The target was a plasmid stabilization protein from the Patescibacteria group: MQIDPDVFKTLRKIPRYDAEALLAVVRLLPADPYFGDIQKMKGEENTWRRRVGAYRIFYKIKVAEKVLLVFRVERRTSKMY

The starting binder was an antibody Fv: VH: QVQLQESGPGLVKPSETLSLTCTVSGFSVSDYESHWVRQAPGKGLEWLGVIRDDGDTYYNTPFTSRLTISVDTSKNQFSLKLSSVTAADTAVYYCARADFTSFDHWGQGTLVTVSS VL: EIVLTQSPDFQSVTPKEKVTITCRASQSVAILLHWYQQKPDQSPKLLIKHASKLLSGIPSRFSGSGSGTDFTLTINSLEAEDAATYYCQQGYSKPVTFGQGTKLEIK

Structure prediction before any mutation:
Amino acid sequence: MQIDPDVFKTLRKIPRYDAEALLAVVRLLPADPYFGDIQKMKGEENTWRRRVGAYRIFYKIKVAEKVLLVFRVERRTSKMY
Amino acid sequence: QVQLQESGPGLVKPSETLSLTCTVSGFSVSDYESHWVRQAPGKGLEWLGVIRDDGDTYYNTPFTSRLTISVDTSKNQFSLKLSSVTAADTAVYYCARADFTSFDHWGQGTLVTVSS
Amino acid sequence: EIVLTQSPDFQSVTPKEKVTITCRASQSVAILLHWYQQKPDQSPKLLIKHASKLLSGIPSRFSGSGSGTDFTLTINSLEAEDAATYYCQQGYSKPVTFGQGTKLEIK
Repeated sequence: MQIDPDVFKTLRKIPRYDAEALLAVVRLLPADPYFGDIQKMKGEENTWRRRVGAYRIFYKIKVAEKVLLVFRVERRTSKMY
Repeated sequence: QVQLQESGPGLVKPSETLSLTCTVSGFSVSDYESHWVRQAPGKGLEWLGVIRDDGDTYYNTPFTSRLTISVDTSKNQFSLKLSSVTAADTAVYYCARADFTSFDHWGQGTLVTVSS
Repeated sequence: EIVLTQSPDFQSVTPKEKVTITCRASQSVAILLHWYQQKPDQSPKLLIKHASKLLSGIPSRFSGSGSGTDFTLTINSLEAEDAATYYCQQGYSKPVTFGQGTKLEIK
């Protein structure tokens, strides 16, 4: 599993306990990447979004390379901003 | 002060539609997930469903054909309709707000009795 | 669906004793496991979120631990006011699920 550095920048901007919980979810993604509240992103090759509360985790599955790339985490509401 | 308050008829006839409204204050319904949970007398907590911060819904499996959750952002309210009720739907109904994935604030609950 | 199984279902306890309630998930929920207290005729009250984070205003005698599938709520020195039913809840996946509850009574 690979995590884009921008994800860690986002995690530093949210409440610490939410960030810890989100990271715990991210670390489980390689074990079952198709589980939970997920949606495949249209127009993107093997790219997925997982909802956890008001947060979204975006990841790409590169089957040939056996790599899962987490490239974005975001919150849909303006509460944090 | 964050508050949630359920309102609606406390008595509903079998086969009719149970309809409840949750009025919230101290936060906007558009900023949080809005959930419904019920508790039959003497029983545990049963999750019914959610209207998400983006307006999408997710309903617990036993209720997918009977349950509708909706939101009115102009009134800062969200609502529940449960069709074709039976005595098994008699319960205290709670509305709740999710902060991330936990329910940090709950309404006081309203008892709905399904009886002839 | 993720099933949460609490133990025990019921416990009668003496004040000042240590009480331990467990919650086992049918699959990993990471740390997205939350604990509630419900007193008779009241709404549930969030005690602990993310397995171990104590909410503001909750007495320090309450603590939580665990990750993955096995979680524990501990009351280190039980007070009379702690007589209630306790629920665990997972927020890892929809549908949201609760444990069946653990009722604590005072001897």

The site combined a largely hydrophobic helix face (Tyr17 to Leu28), a loop carrying Phe35 and Asp37, and strands rich in arginine, including Arg51, Arg56 and Arg75. Binder residues are labelled VH or VL and numbered sequentially along each chain; unlabelled residues belong to the target. All structures and binding effects were computed, not measured.

## Mutant 1: VL Ala30

With VL alanine 30 to glycine, predicted affinity fell below that of the starting design, which remained the running best. The alanine methyl group had rested against target Ala24, whereas glycine only grazed Leu28. Losing that small hydrophobic contact, perhaps along with some loop rigidity, was the likely cost.

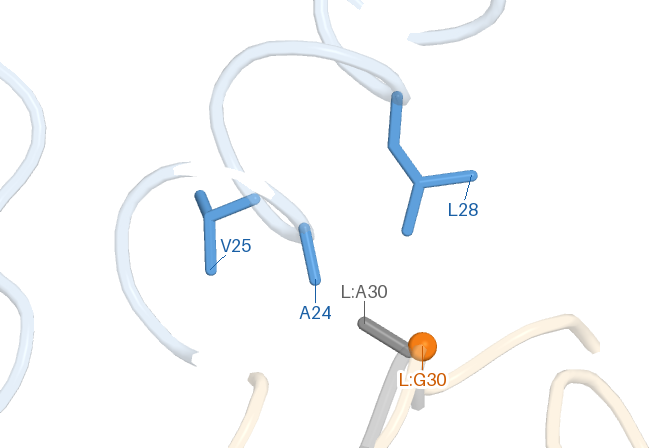
VL alanine 30 to glycine near target Ala24, Val25 and Leu28, with the old side chain gray, the new residue orange and the target blue. Throughout, dashed lines are the polar contacts of just the one model drawn; the discussion ignores those that don't recur across predictions.

## Mutant 2: VL Lys53 and Tyr92

The mutant carrying VL lysine 53 to phenylalanine and VL tyrosine 92 to valine came out behind the running best in predicted affinity. VL position 53 met target Tyr17 either way. VL Tyr92 had lain against Val25, Leu28 and Phe35 and hydrogen-bonded to Arg50, but the short valine made only glancing contact. That looked the likelier cause, although neither substitution was tested alone.

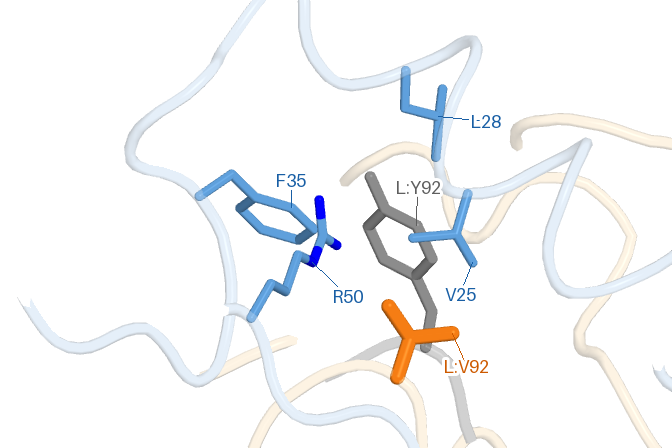
VL tyrosine 92 to valine, with target Val25, Leu28, Phe35 and Arg50.

## Mutant 3: VH Tyr32 and Phe100

Applied to the running best, VH tyrosine 32 to tryptophan and VH phenylalanine 100 to histidine disfavored predicted binding. Tryptophan stayed against target Lys79 but lost the tyrosine's hydrogen bond. VH Phe100 had nestled among Asp18, Ala21, Leu22, Val52, Gly53 and Tyr55; histidine retained only Asp18 and Tyr55. A smaller, polar ring probably suited this mostly hydrophobic pocket less well, though either substitution could have contributed.

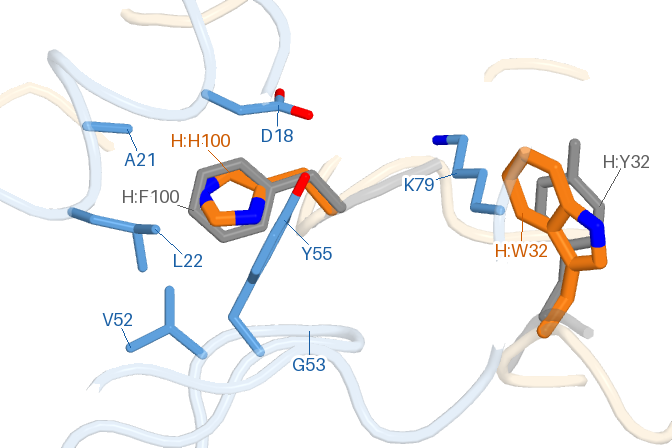
VH phenylalanine 100 to histidine and VH tyrosine 32 to tryptophan, with target residues including Leu22, Val52, Tyr55 and Lys79.

## Mutant 4: VL Tyr92

Predicted affinity after VL tyrosine 92 to arginine was reduced. Arginine still reached target Leu28 and Phe35 and formed a salt bridge with Asp32, but gave up Val25 and the hydrogen bond to Arg50. The new charge pair apparently could not replace what the aromatic side chain had supplied.

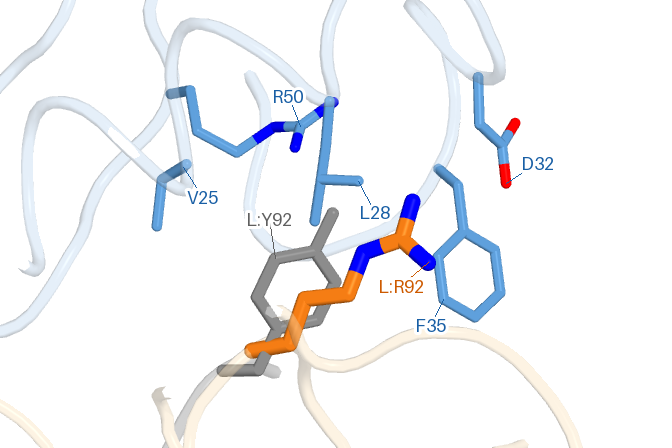
VL tyrosine 92 to arginine, with target Val25, Leu28, Asp32, Phe35 and Arg50.

## Mutant 5: VH Asp31 and VL Gln27

When VH aspartate 31 to tyrosine and VL glutamine 27 to valine were made together, modelled binding stayed about level. Where aspartate had only skimmed the target, tyrosine leaned on Thr77 and made a backbone hydrogen bond to Arg75. Valine largely lost the glutamine's contact with Phe35. Gains and losses may have cancelled, and neither substitution was kept.

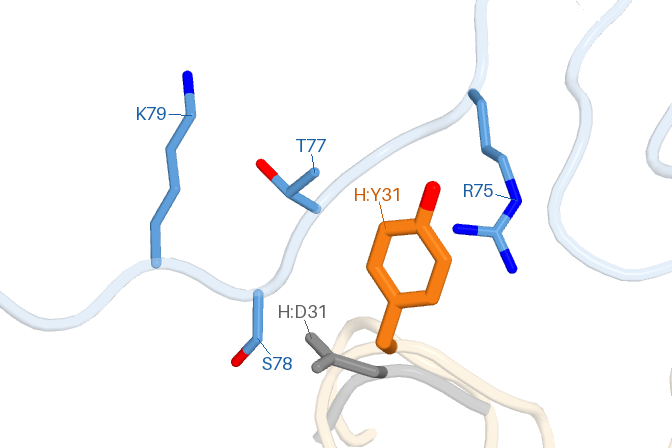
VH aspartate 31 to tyrosine, with target Arg75, Thr77, Ser78 and Lys79.

## Mutant 6: VL Tyr92

With VL tyrosine 92 to leucine, computed affinity fell. Leucine preserved contact with target Val25 and Phe35 but missed Leu28 and could not hydrogen-bond to Arg50. Together with the valine and arginine mutants, this suggested that neither hydrophobicity nor length sufficed: only the broad ring had spanned the whole patch.

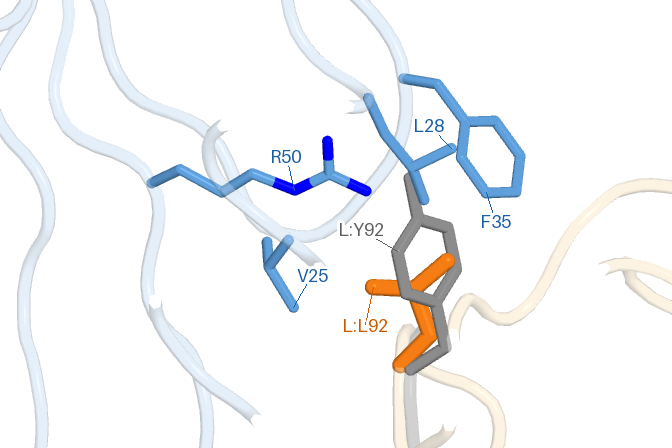
VL tyrosine 92 to leucine, with target Val25, Leu28, Phe35 and Arg50.

## Mutant 7: VL Ile31

Set against the running best, the VL isoleucine 31 to leucine mutant came out ahead in predicted affinity. Isoleucine had touched target Ala21 alone, while leucine also reached Glu20 and Ala24. These side chains are isomers, so moving the branch farther from the backbone probably improved the fit along the helix. This mutant became the running best.

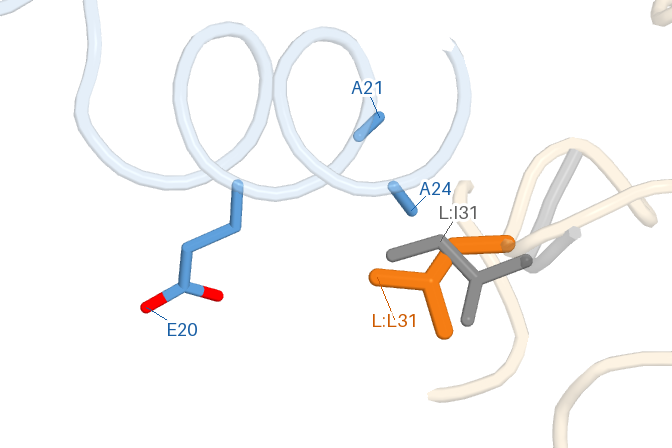
VL isoleucine 31 to leucine, with target Glu20, Ala21 and Ala24.

## Mutant 8: VH Asp53 and VL His50

Applied together, VH aspartate 53 to tryptophan and VL histidine 50 to valine were roughly neutral for predicted binding. Tryptophan traded a salt bridge with target Arg56 for contact with Thr77 and Ser78. Valine stayed against Tyr17 and Ala21 but lost the hydrogen bond to the Tyr17 backbone, while VL Lys49 gained a salt bridge with Asp18. The exchanges may have balanced, and the running best stood.

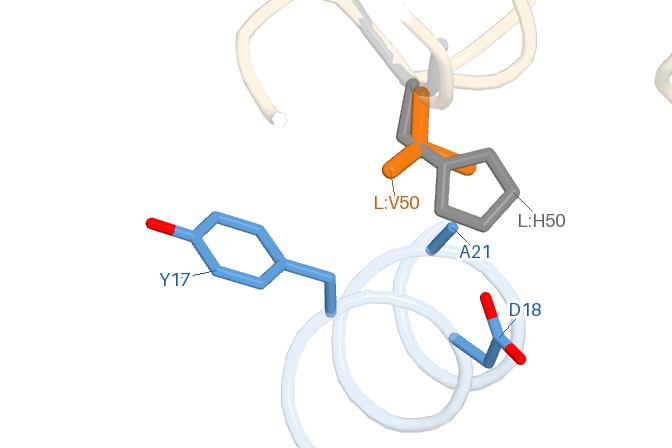
VL histidine 50 to valine, with target Tyr17, Asp18 and Ala21.

## Mutant 9: VH Arg52

Predicted affinity after VH arginine 52 to glutamine was improved. The arginine had formed a salt bridge with target Asp37, but also held its positive charge close to target Arg51. Neutral glutamine stayed against Arg51 and hydrogen-bonded to it. Replacing repulsion with a hydrogen bond seemed to outweigh the lost salt bridge, and the substitution was carried forward.

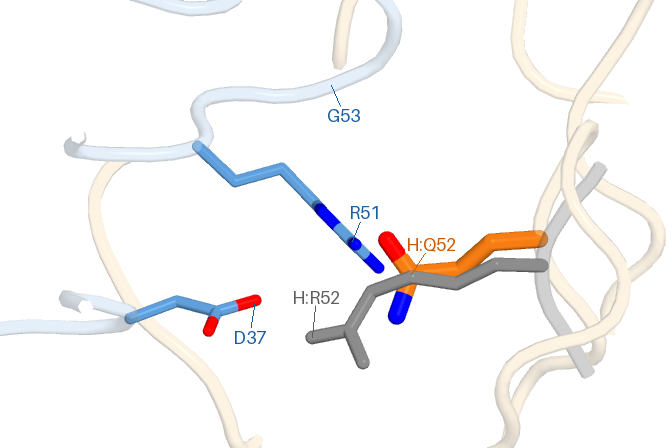
VH arginine 52 to glutamine, with target Asp37, Arg51 and Gly53.

## Mutant 10: VH Thr101

When VH threonine 101 was changed to serine, modelled binding went down. Threonine had touched target Val52, whereas serine held no lasting contact. Both carry a hydroxyl, so the result pointed to threonine's extra methyl group as the useful part.

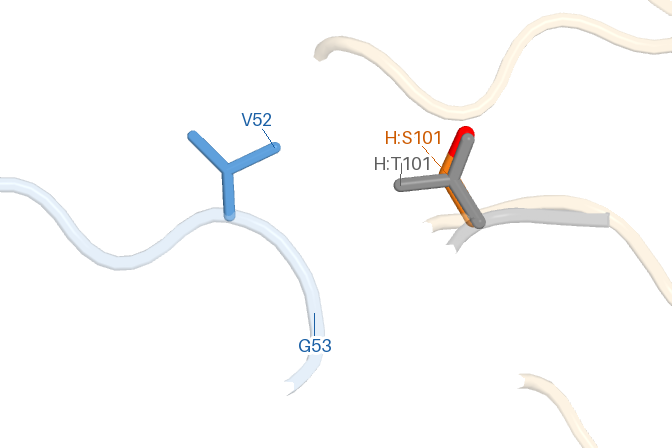
VH threonine 101 to serine, with target Val52 and Gly53.

## Mutant 11: VH Ser30 and VL Leu31

With VH serine 30 to glutamine and VL leucine 31 to isoleucine, predicted affinity dropped. VH position 30 merely brushed target Thr77 in either form. The restored isoleucine kept Ala21 but lost Ala24, making it the likelier cause, though this pair alone could not establish that.

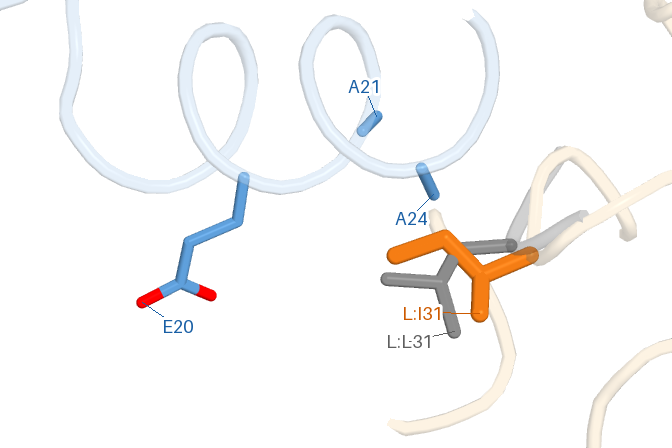
VL leucine 31 to isoleucine, with target Glu20, Ala21 and Ala24.

## Mutant 12: VL Leu31

The mutant with only VL leucine 31 to isoleucine trailed the running best in computed affinity. Isoleucine touched target Glu20 and Ala21 but again missed Ala24, and VL His50 moved its hydrogen bond from Asp18 to the Tyr17 backbone. The reversion was therefore enough by itself to cause a predicted loss.

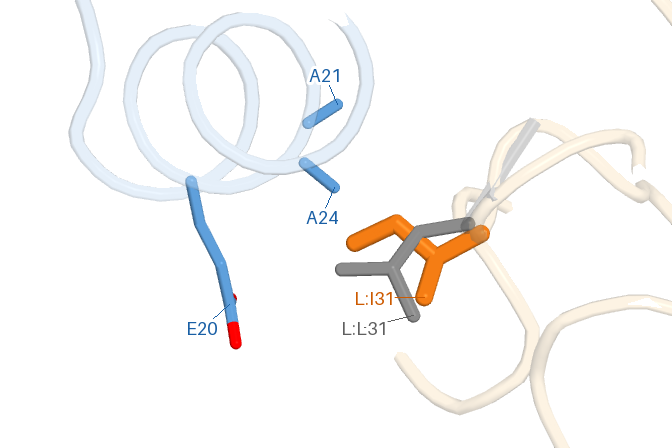
VL leucine 31 to isoleucine beside target Glu20, Ala21 and Ala24.

## Mutant 13: VH Asp56 and VL Leu31

Applied to the running best, VH aspartate 56 to glutamate and VL leucine 31 to isoleucine disfavored predicted binding. The longer acid preserved the salt bridge with target Arg51, while isoleucine lost Ala24. Since the reversion could account for the outcome, the effect of glutamate remained unresolved.

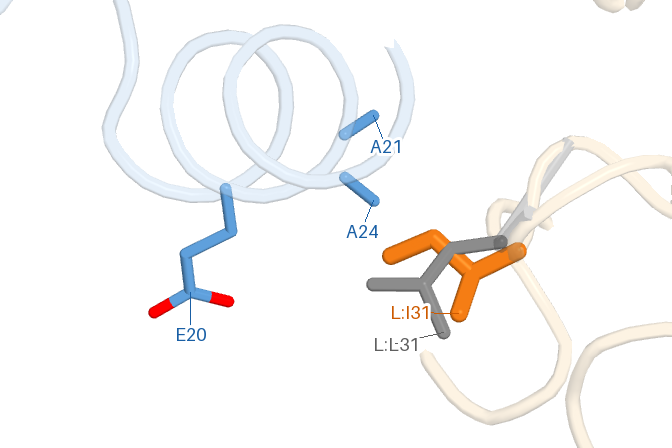
VL leucine 31 to isoleucine near target Glu20, Ala21 and Ala24.

## Mutant 14: VH Ser102 and VL Ser93

After VH serine 102 to glutamate and VL serine 93 to aspartate, predicted affinity improved. VH position 102 had no persistent target contact before or after, and VL position 93 stayed against Phe35, so their own contacts did not explain the gain. Elsewhere, VH Asp99 gained a salt bridge with Arg75. Extra negative charge may have suited the arginine-rich site, but neither substitution could be credited separately. Both entered the running best.

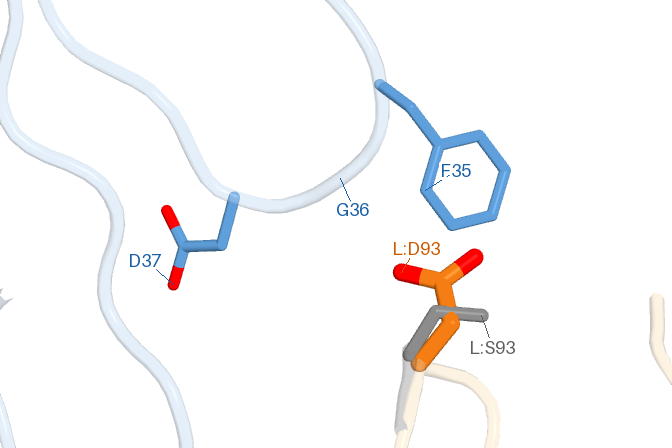
VL serine 93 to aspartate, with target Phe35, Gly36 and Asp37.

## Mutant 15: VL His50

When VL histidine 50 was changed to glutamine, modelled binding stayed about where it was. Glutamine reproduced the contacts with target Tyr17 and Ala21 and the hydrogen bond to Asp18, suggesting that an amide could do the ring's job here. The running best retained histidine.

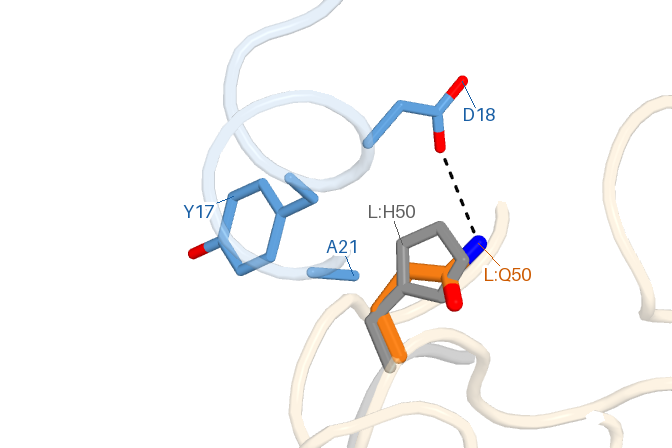
VL histidine 50 to glutamine, with target Tyr17, Asp18 and Ala21.

## Mutant 16: VL Leu31

With VL leucine 31 to isoleucine, now in the more acidic running best, predicted affinity fell. Isoleucine again met target Glu20 and Ala21 without reaching Ala24. VH Phe100 regained contact with Ala21, but that apparently did not compensate.

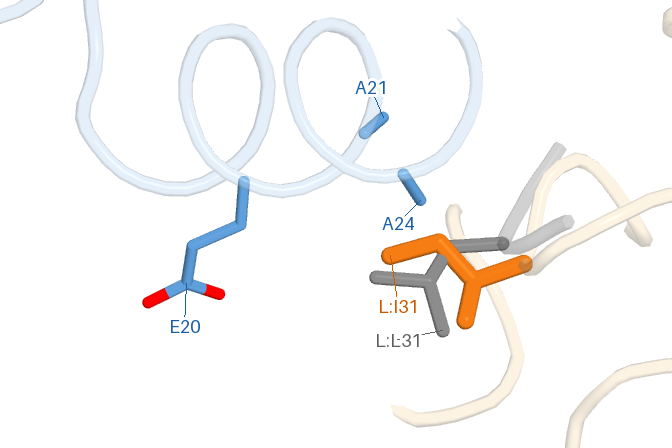
VL leucine 31 to isoleucine alongside target Glu20, Ala21 and Ala24.

## Mutant 17: VH Asp54 and VL Leu32

The mutant combining VH aspartate 54 to phenylalanine with VL leucine 32 to glycine came out far behind the running best in predicted affinity. The aspartate's salt bridge with target Arg51 and the leucine's contact with Val25 both vanished, and neither replacement engaged the target consistently. Weakening the charged and hydrophobic regions at once plausibly explained the large loss, despite new hydrogen bonds elsewhere. Each substitution's share was unknown.

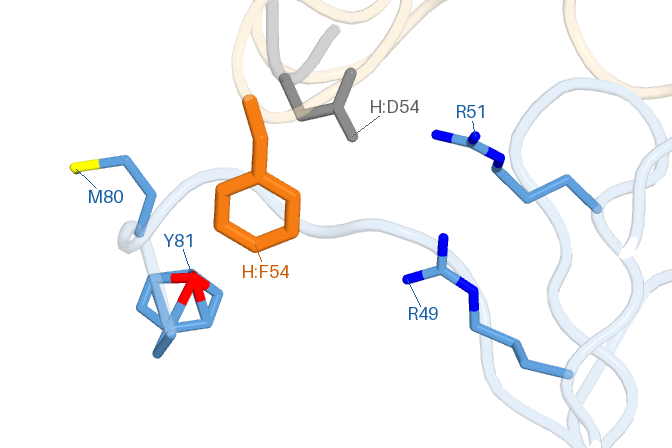
VH aspartate 54 to phenylalanine, with target Arg49, Arg51, Met80 and Tyr81.

## Mutant 18: VH Ser34

Applied to the running best, VH serine 34 to asparagine was essentially neutral for predicted binding. Neither residue made sustained contact with the target, consistent with a position outside the interface. The substitution was not kept.

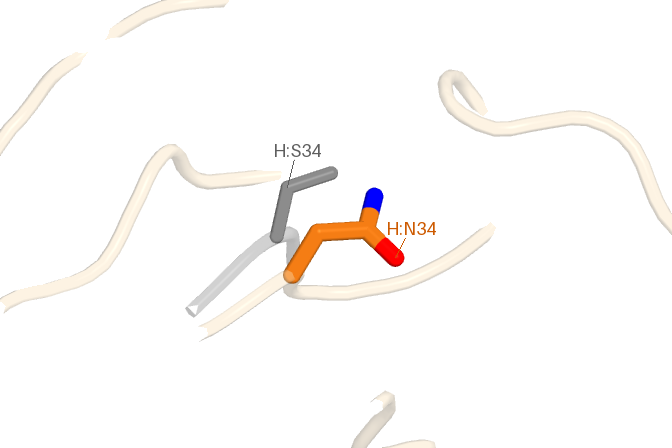
VH serine 34 to asparagine, with no target residue close enough to be drawn.

## The final design

The best design overall was mutant 14: VH: QVQLQESGPGLVKPSETLSLTCTVSGFSVSDYESHWVRQAPGKGLEWLGVIQDDGDTYYNTPFTSRLTISVDTSKNQFSLKLSSVTAADTAVYYCARADFTEFDHWGQGTLVTVSS VL: EIVLTQSPDFQSVTPKEKVTITCRASQSVALLLHWYQQKPDQSPKLLIKHASKLLSGIPSRFSGSGSGTDFTLTINSLEAEDAATYYCQQGYDKPVTFGQGTKLEIK

It carried VH arginine 52 to glutamine, VH serine 102 to glutamate, VL isoleucine 31 to leucine and VL serine 93 to aspartate. Its predicted binding was far better than that of the starting design, and its interface was modelled with confidence.

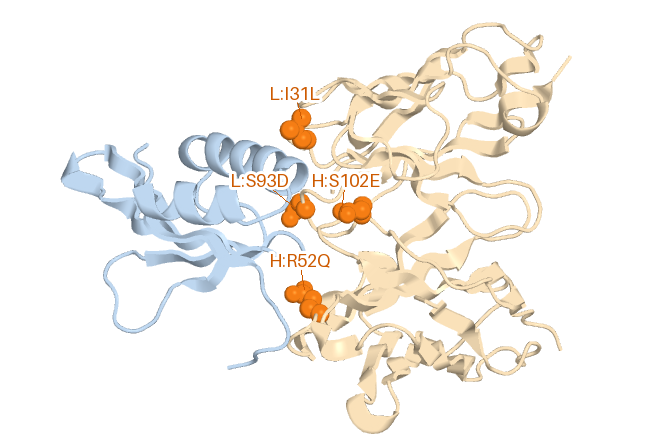
The final complex, with the target pale blue, the binder pale orange and side chains that differ from the start as orange spheres.

## What this target wanted from a binder

Against the target helix and its neighboring hydrophobic residues, the predictions favored closely fitting nonpolar surfaces: VL Leu31 reaching Ala21 and Ala24, VL Ala30 beside it, and the ring of VL Tyr92 spanning Val25, Leu28 and Phe35. They also favored threonine over serine at VH position 101, against Val52. VH Phe100 in its pocket and VL Leu32 on Val25 appeared important, although each was changed only as part of a pair.

Facing the target's arginines, the predictions favored acidic or neutral polar side chains. In the final model, VH Gln52, Asp54 and Asp56 met target Arg51, VH Asp53 met Arg56, and VH Asp99 met Arg75. Further acids at VH position 102 and VL position 93 were favored together. VL position 50 was more permissive, accepting glutamine in place of histidine.

The predictions argued against a positive charge at VH position 52, isoleucine at VL position 31, giving up the ring at VL position 92, and trimming side chains that touched the hydrophobic surface, even by a methyl group. The combination most to avoid was removing VH Asp54 and VL Leu32 together.